The target is perlucin-like isoform X1 from the oyster Ostrea edulis, and the binder is a 126-residue nanobody.

Target sequence: MTMSIMKTKILATCLVLVCSTTDGCGIGWLQFKDKCYLFTNTQASWGTAQIICGAFRSHLAEPKTKSESHCLMNHTDNLGGNFWIGISDIVKEGKWIYTSTQHPVVIHDFHPTNPNSQNISDCVALRHDYQGHWSDEPCHTTFYFICEKENVDHGLLIG

Starting binder: QVQLVESGGGLVQPGGSLRLSCAASGSISSFGVMGWYRQAPGKQRELVAHIILKDITEYADSVKGRFTISRDNAKNTVYLQMNSLKPEDTAVYYCNERNIFLVGIRIEDLDAYGSWGQGTQVTVSS

Here is the predicted structure of the unmutated complex.
């Protein structure tokens, strides 16, 4: 293990106003406020990605604030890939909802050219070419994905 | 460390079939992903199909309906059944095993991540 790798990770997490390394989220998960995020290194369709996140007692990421959205966008841009999140209009075209609650989205960070495909692109991904901004994409496309769970902190023990 | 050995590649006519095998030695994590990638000359390596965790499968759009990934847990082997082969399927096919948890690795660096086989050539003559 090189000092350069550890130094880079510490600096990246300390400088960003968004995501940091875990405190109670577990190995591989990034903490932001009361949320834990897992950026996966494997690709799946949107529906399969949701199932996989379920196996970690989580769901696809559902940013509810601009700061949460920007945390995800910045990390996506740093990683260089395209990542599914838990937002779709599968149930009703043009009505973007959070999958876990079926509630309408409360913030948007679509790239200016999106949404751009009415009945074909019903799922939302963060795109590297868009500096992590949201894009509507066909749900069967295989992308990386972000799982989200609540940071089940040790606050109950502390109090 | 997991070691991976691919076999089953070869020359086949368009419309033909091949079955690739990837035998794994060592322990595979319960959070593991095993799958097949391919790389044609001058192109980037791309996902073909994989088995995620226990039994979740995913396929690239270009192979859906033609390719089937499966696993024989007793032999610790993953298979790719390739039917209705097209010249566009010509590539070196690589088996990969990785743990889904490692974050912070840039996508362009994933080629060095996990365990890879040496590859097996599939050639579909036109």
């Amino acid at each position: 293990m090189t000092m350069s790798i550890m130094k880079t990770k510490i600096l990246a997490t300390c400088l960003v106003l968004v995501c940091s390394t875990t405190d109670g989220c577990g190995i591989g998960w990034l903490q932001f406020k009361d949320k834990c995020y897992l950026f996966t290194n494997t690709q799946a369709s949107w529906g399969t990605a949701q199932i996989i996140c379920g196996a970690f007692r989580s769901h696809l990421a559902e940013p509810k604030t601009k700061s949460e959205s920007h945390c995800l966008m910045n990390h996506t841009d740093n990683l260089g890939g395209n990542f599914w999140i838990g937002i779709s209009d599968i149930v009703k075209e043009g009505k973007w909802i959070y999958t876990s609650t079926q509630h309408p989205v409360v913030i948007h960070d679509f790239h200016p050219t999106n949404p751009n495909s009415q009945n074909i692109s019903d799922c939302v991904a963060l795109r590297h070419d868009y500096q992590g901004h949201w894009s509507d994409e066909p749900c069967h496309t295989t992308f990386y994905f972000i799982c989200e769970k609540e940071n089940v902190d040790h606050g109950l023990l502390i109090g | 460390q997991v070691q991976l050995v691919e076999s089953g590649g070869g020359l086949v006519q368009p419309g033909g079939s091949l079955r690739l095998s990837c035998a794994a030695s060592g322990s595979i994590s319960s959070f593991g992903v095993m799958g097949w990638y391919r790389q044609a000359p001058g192109k980037q390596r791309e996902l073909v199909a994989h088995i995620i965790l226990k039994d979740i499968t995913e396929y690239a759009d270009s192979v859906k309906g033609r390719f089937t990934i499966s696993r024989d847990n007793a032999k610790n082997t993953v298979y790719l059944q390739m039917n209705s082969l097209k010249p566009e399927d010509t590539a070196v096919y690589y088996c990969n095993e990785r743990n889904i948890f490692l974050v912070g690795i840039r996508i362009e660096d994933l080629d060095a991540y996990g365990s890879w086989g040496q590859g097996t050539q599939v050639t579909v003559s036109s």

The site on the target combines a polar loop, T40 to S45, with hydrophobic side chains including L38, I52, F56, L79 and Y144. Numbering is sequential along each chain and follows no antibody scheme.

All structures and effects on binding are computed, not measured. Each step changes binder residues in the incumbent, the best design so far; the residues they are said to touch are always the target's.

## Step 1

Binder F101 rests on target L38, L110 touches N41 and Y144, and K54 has no steady partner. What's the binding verdict on K54->S, F101->V and L110->Q?

Prediction: Favorable, with stronger binding, so all three are carried forward. V101 touches both G28 and L38, Q110 hydrogen-bonds to Y144, and S54 stays free. A compact fit or the new bond may help, though neither is isolated.

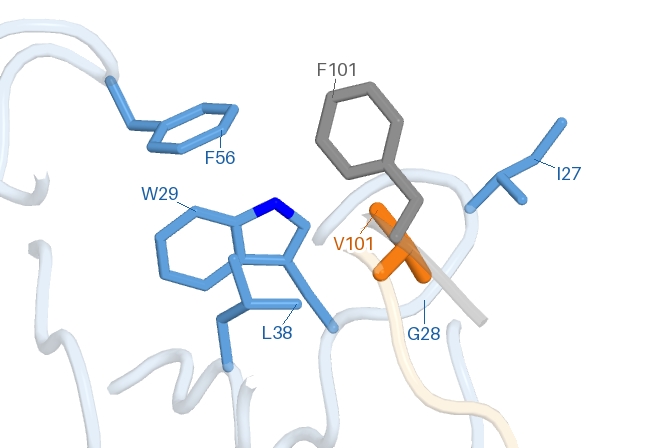
F101->V near target G28 and L38, with the old side chain gray, the new one orange and target residues blue. Throughout, dashed lines are the polar contacts of just the one model drawn; the text goes by what most predictions agree on, which may be fewer bonds.

## Step 2

Binder R106 hydrogen-bonds to the target's N78 backbone. I107 pairs backbones with L79 and lies against L79, G81, F83 and Y144. Suppose R106->Y and I107->V are introduced: what happens to binding?

Prediction: It probably weakens greatly. Y106 touches N78 and L79 without the hydrogen bond, while the shorter V107 loses G81 and F83. Both losses plausibly loosen this end of CDR3.

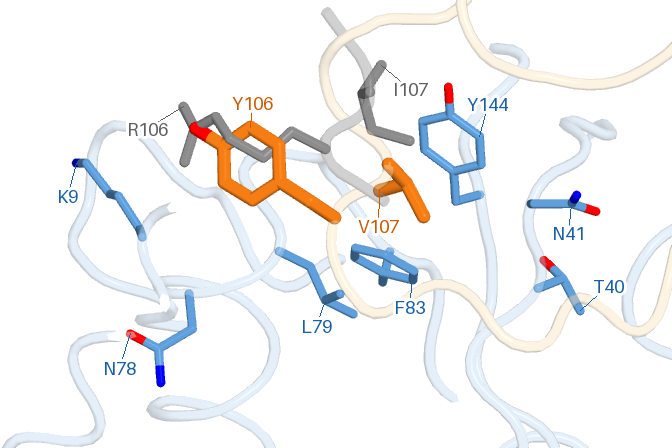
I107->V and R106->Y near target N78, L79 and F83.

## Step 3

Binder Y59 grazes target T142, R98 hydrogen-bonds to the N41 backbone, and I107 sits among L79, F83 and Y144. What do Y59->F, R98->P and I107->L do to affinity?

Prediction: They reduce it sharply, and no reliable bound arrangement emerges. Proline cannot supply arginine's hydrogen bond and may distort CDR3, but its share is unknown.

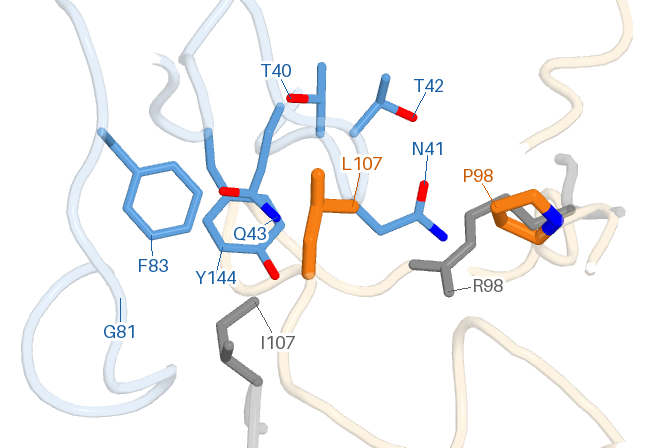
I107->L and R98->P overlaid on the incumbent's pose, near target N41 and Y144.

## Step 4

Binder V33, I52 and I100 all touch target T42. Binder I52 also meets target I52, while I100 contacts T40 and F56 and pairs backbones with N41. True or false: V33->N, I52->V and I100->Q impair recognition?

Prediction: True, severely. The binder cannot be placed with confidence, perhaps because two polar amides and a shortened side chain undermine a largely hydrophobic cluster.

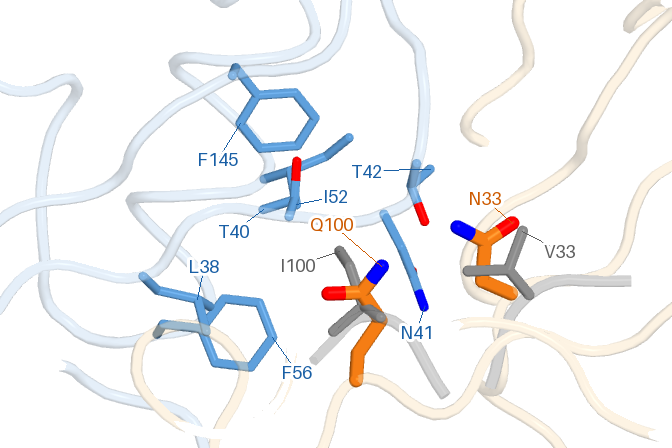
I100->Q and V33->N overlaid on the incumbent's pose, near target T42 and F56.

## Step 5

Binder V33 touches target T42, L53 meets F56, and E58 hydrogen-bonds to S45 and T48. Is the variant with V33->N, L53->M and E58->Y a stronger or weaker binder than the incumbent?

Prediction: A much weaker one, with no dependable placement. Glutamate's carboxylate suits the hydroxyl and backbone donors here, and a bulky tyrosine probably cannot reproduce that network.

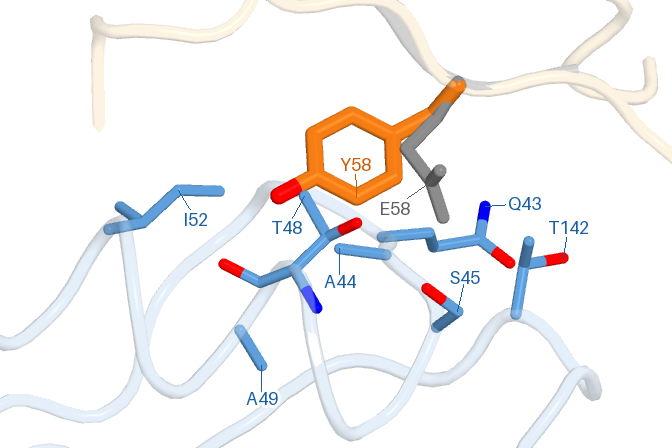
E58->Y overlaid on the incumbent's pose, near target S45 and T48.

## Step 6

Binder F31 leans on target F56, E58 bonds to S45 and T48, and R98 to the N41 backbone. What's the verdict on F31->L, E58->P and R98->P?

Prediction: Unfavorable, with far weaker binding and an uncertain pose. The prolines remove two hydrogen-bonding side chains and constrain the backbone; either effect could be responsible.

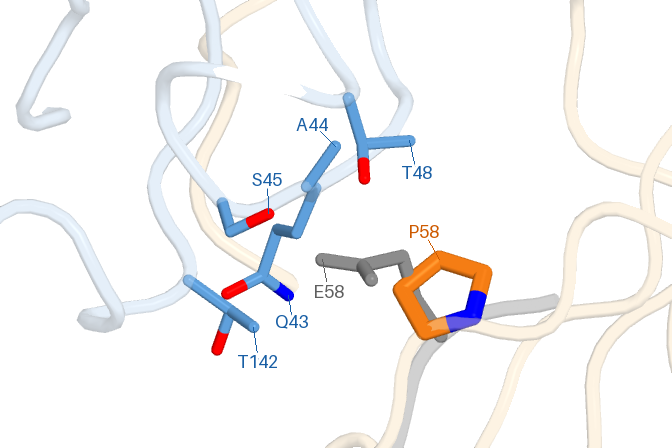
E58->P overlaid on the incumbent's pose, near target A44, S45 and T48.

## Step 7

Binder L102 contacts target T40, N41 and L79, whereas A112 has no lasting contact. Suppose L102->G and A112->R are introduced: what happens to binding?

Prediction: It likely improves, and both changes join the incumbent. G102 only brushes G28 and N41, and R112 finds no partner, but binder Y113 gains a hydrogen bond to N41 and Q110 settles against Y144. Glycine may let the loop seat better, although arginine could also contribute.

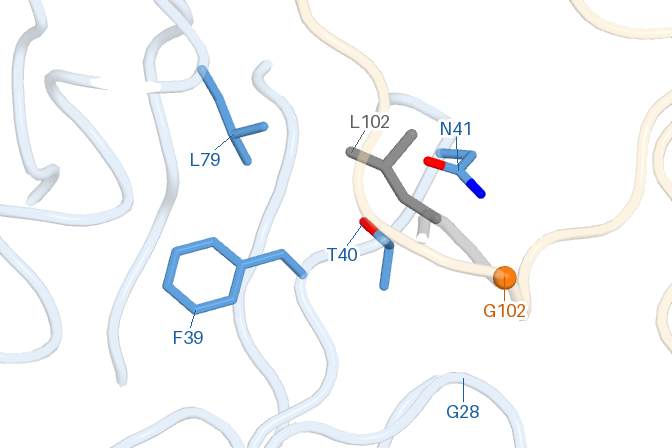
L102->G near target T40, N41 and L79.

## Step 8

Binder I100 touches target T40, T42 and F56, both I100 and Y113 hydrogen-bond to N41, and E108 has no steady partner. What do I100->V, E108->K and Y113->D do to affinity?

Prediction: They reduce it. V100 keeps the packing and D113 bonds to N41, but position 100 loses its backbone bond. Since that bond needs no particular side chain, the combination may have shifted the loop.

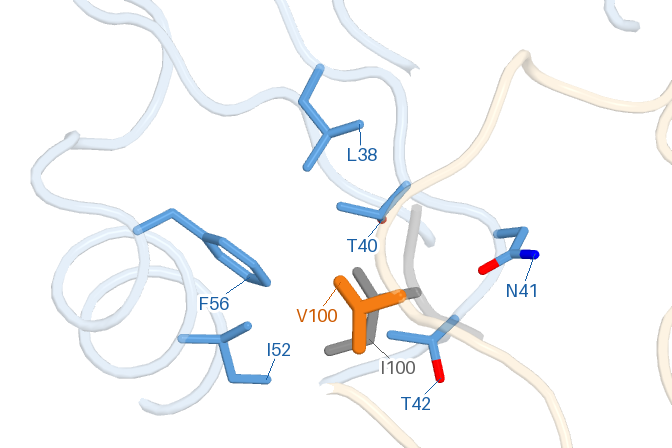
I100->V near target N41, T42 and F56.

## Step 9

Binder R98 and Y113 hydrogen-bond to target N41, which G102 skims. True or false: R98->L, G102->D and Y113->M impair recognition?

Prediction: True, and greatly, leaving no trustworthy pose. Leucine and methionine cannot replace those polar bonds, and aspartate may restrict a turn that glycine allows.

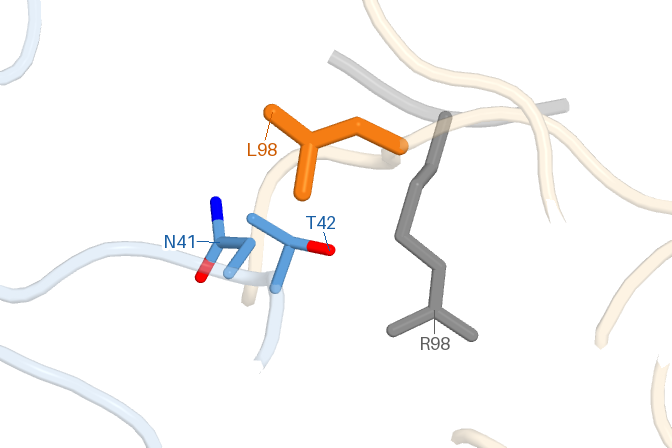
R98->L overlaid on the incumbent's pose, near target N41 and T42.

## Step 10

Binder G102 brushes target G28 and N41, Q110 rests on Y144, and Y113 bonds to N41. Do G102->R, Q110->Y and Y113->T make a stronger binder or a weaker one?

Prediction: A far weaker one. R102 bonds to the T40 backbone and touches N41 and L79, but Y110 and T113 hardly reach the target, and binder R106 loses its N78 bond. Bulk at 102 may displace its neighbours.

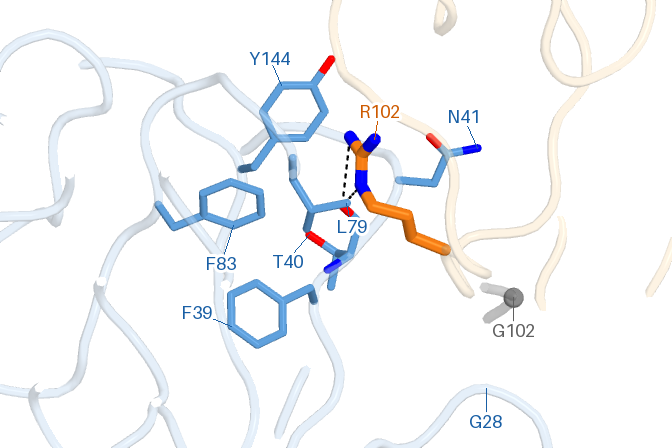
G102->R near target T40, N41 and L79.

## Step 11

Binder H50 hydrogen-bonds to target T42 and the Q43 backbone; I100 touches T40, T42 and F56 and bonds to N41. What's the verdict on H50->T and I100->V?

Prediction: Unfavorable, with weaker binding. T50 merely grazes T42, and V100 keeps its packing without the backbone bond. Threonine is probably too short to reach histidine's partners.

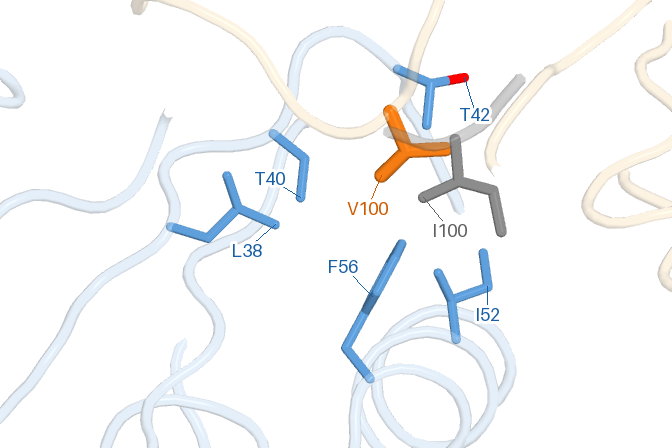
I100->V near target T40, T42 and F56.

## Step 12

Binder I100 lies against target T40, T42 and F56, I100 and Y113 both bond to N41, and G114 has no regular contact. Suppose I100->V, Y113->D and G114->S are introduced: what happens to binding?

Prediction: It likely improves, and all three are kept. V100 retains both packing and backbone bond, while D113 and S114 lack steady partners. Binder I56, E58 and R98 gain packing against target I52, T142 and N41 respectively, though contacts with G80 and Y144 are lost elsewhere.

Step 8 shares two of these changes, so the difference lies in adding S114, retaining E108, or both. Neither contacts the target steadily, which suggests an indirect effect on loop shape.

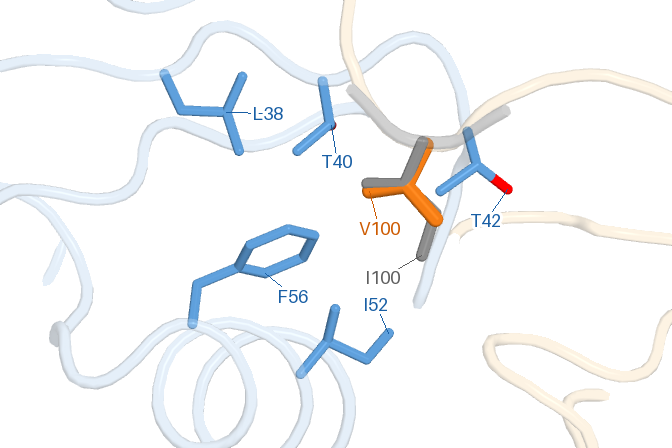
I100->V near target L38, T42 and F56.

## Step 13

Binder E58 bonds to target S45 and T48, N99 skims N41, and V100 sits against T40, T42 and F56. What do E58->N, N99->L and V100->T do to affinity?

Prediction: They reduce it steeply, and the pose becomes unreliable. Asparagine may fall short of glutamate's partners, while threonine would put a hydroxyl beside the F56 ring.

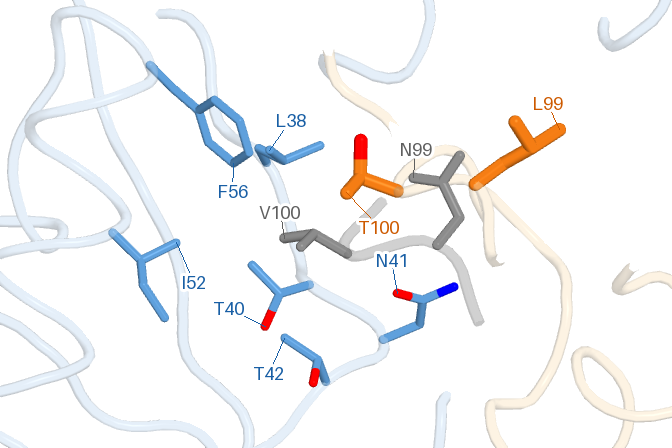
V100->T and N99->L near target N41, T42 and F56.

## Step 14

Binder F31 contacts target F56, and V33 contacts T42. True or false: F31->L and V33->N impair recognition?

Prediction: True, recognition is impaired. Yet L31 still meets F56, N33 hydrogen-bonds to T42, and the framework gains contacts. The contacts do not explain the loss; burying a polar amide may cost more than its bond returns.

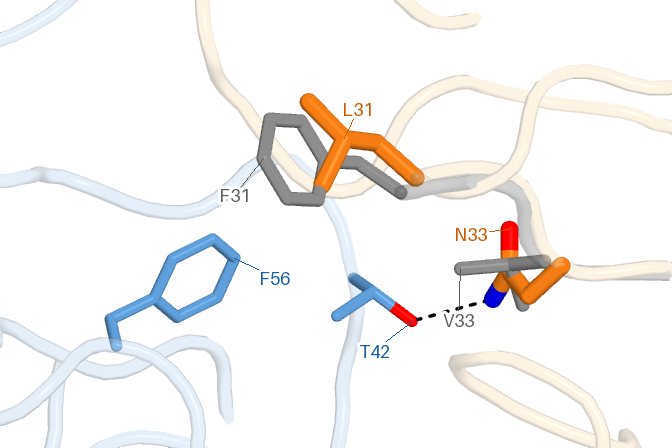
F31->L and V33->N near target T42 and F56.

## Step 15

Binder L53 touches target F56, Y59 grazes T142, and R106 bonds to the N78 backbone. Do L53->Y, Y59->L and R106->Y make a stronger binder or a weaker one?

Prediction: A much weaker one, without a credible pose. R106->Y also accompanies the loss in step 2, suggesting that arginine's bond matters, though neither step isolates it.

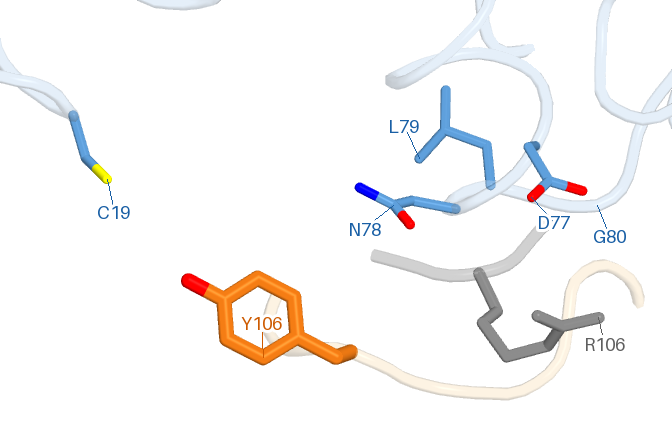
R106->Y overlaid on the incumbent's pose, near target N78 and L79.

## Step 16

Binder I56 touches target I52, E58 bonds to S45 and T48, and R98 to the N41 backbone. What's the verdict on I56->L, E58->T and R98->G?

Prediction: Unfavorable, with far weaker binding and no settled placement. Shortening one polar anchor and deleting another probably releases the target loop at two points.

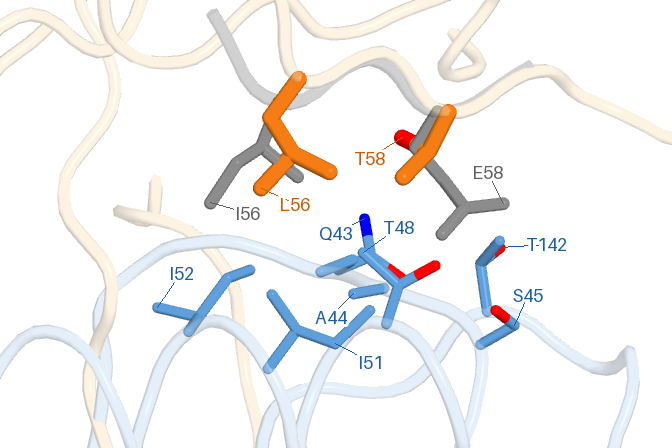
E58->T and I56->L overlaid on the incumbent's pose, near target S45, T48 and I52.

## Step 17

Binder F31 meets target F56, R98 bonds to N41, and V101 touches G28, L38 and F56. Suppose F31->S, R98->G and V101->M are introduced: what happens to binding?

Prediction: It probably weakens. S31 and G98 lose contact, M101 gives up G28, and binder G102 loses a backbone bond to target F39. Lost reach and a shifted CDR3 are plausible causes.

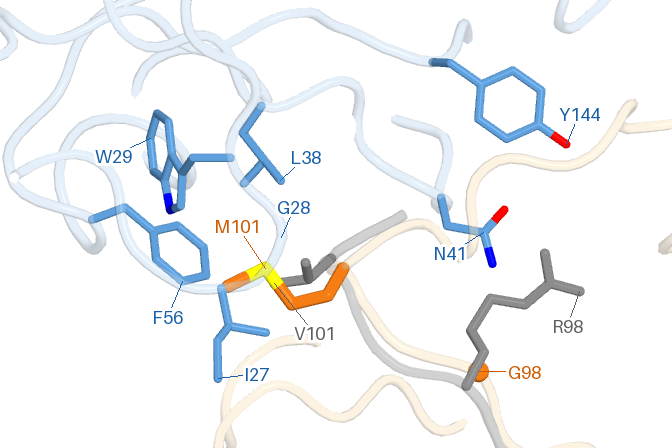
V101->M and R98->G near target G28, L38 and N41.

## Step 18

Binder F31 and L53 rest on target F56, while I107 bonds to L79 and touches F83 and Y144. What do F31->W, L53->R and I107->K do to affinity?

Prediction: They reduce it greatly. W31 contacts A55 and F56, but R53 disengages and K107 scarcely reaches L79. Charged side chains probably suit these hydrophobic patches poorly.

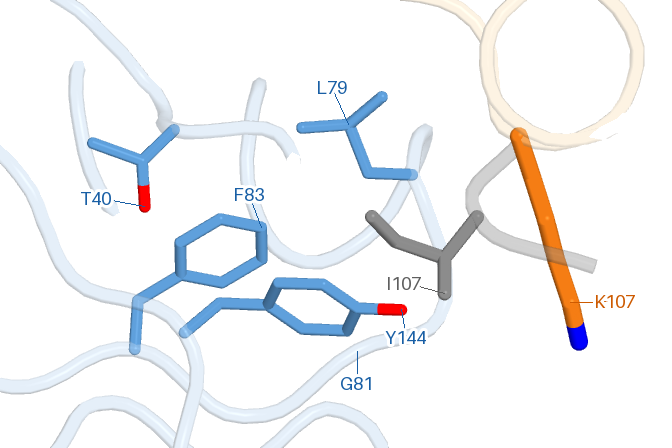
I107->K near target L79, F83 and Y144.

## What the target wants

The best design comes from step 12 and carries K54->S, I100->V, F101->V, L102->G, L110->Q, A112->R, Y113->D and G114->S. It is predicted to bind far better than the start, with a confidently modelled interface.

Final binder: QVQLVESGGGLVQPGGSLRLSCAASGSISSFGVMGWYRQAPGKQRELVAHIILSDITEYADSVKGRFTISRDNAKNTVYLQMNSLKPEDTAVYYCNERNVVGVGIRIEDQDRDSSWGQGTQVTVSS

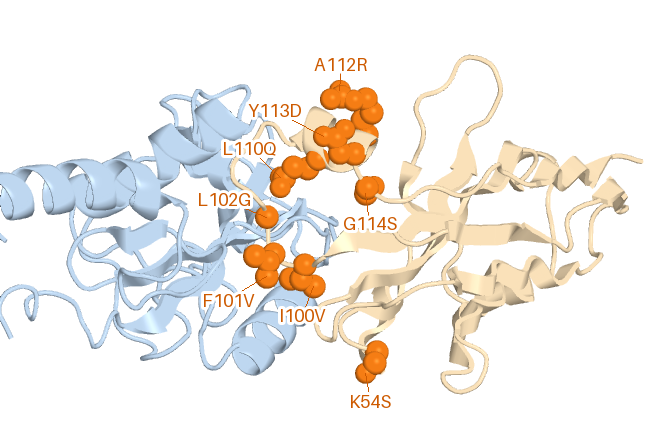
The final complex, with the target pale blue, the binder pale orange and side chains that differ from the start as orange spheres.

The predictions favor polar side chains that reach the target's central loop: binder E58 for S45 and T48, H50 for Q43, and R98 for N41. Beside these, they favor hydrophobic cover, with binder F31 and L53 on target F56, V33 on T42, and binder I52 and I56 on target I52.

In CDR3, they favor compact V100, V101 and G102, a stretch whose backbone bonds to target N41 and F39. Farther along, binder R106 holds the N78 backbone and I107 fills the patch formed by L79, F83 and Y144.

Because every step combines changes, these preferences remain inferences. The predictions argue against prolines or shorter side chains at binder 58 and 98, polar groups at 33 and 100, charges at 53 and 107, and bulk at 102.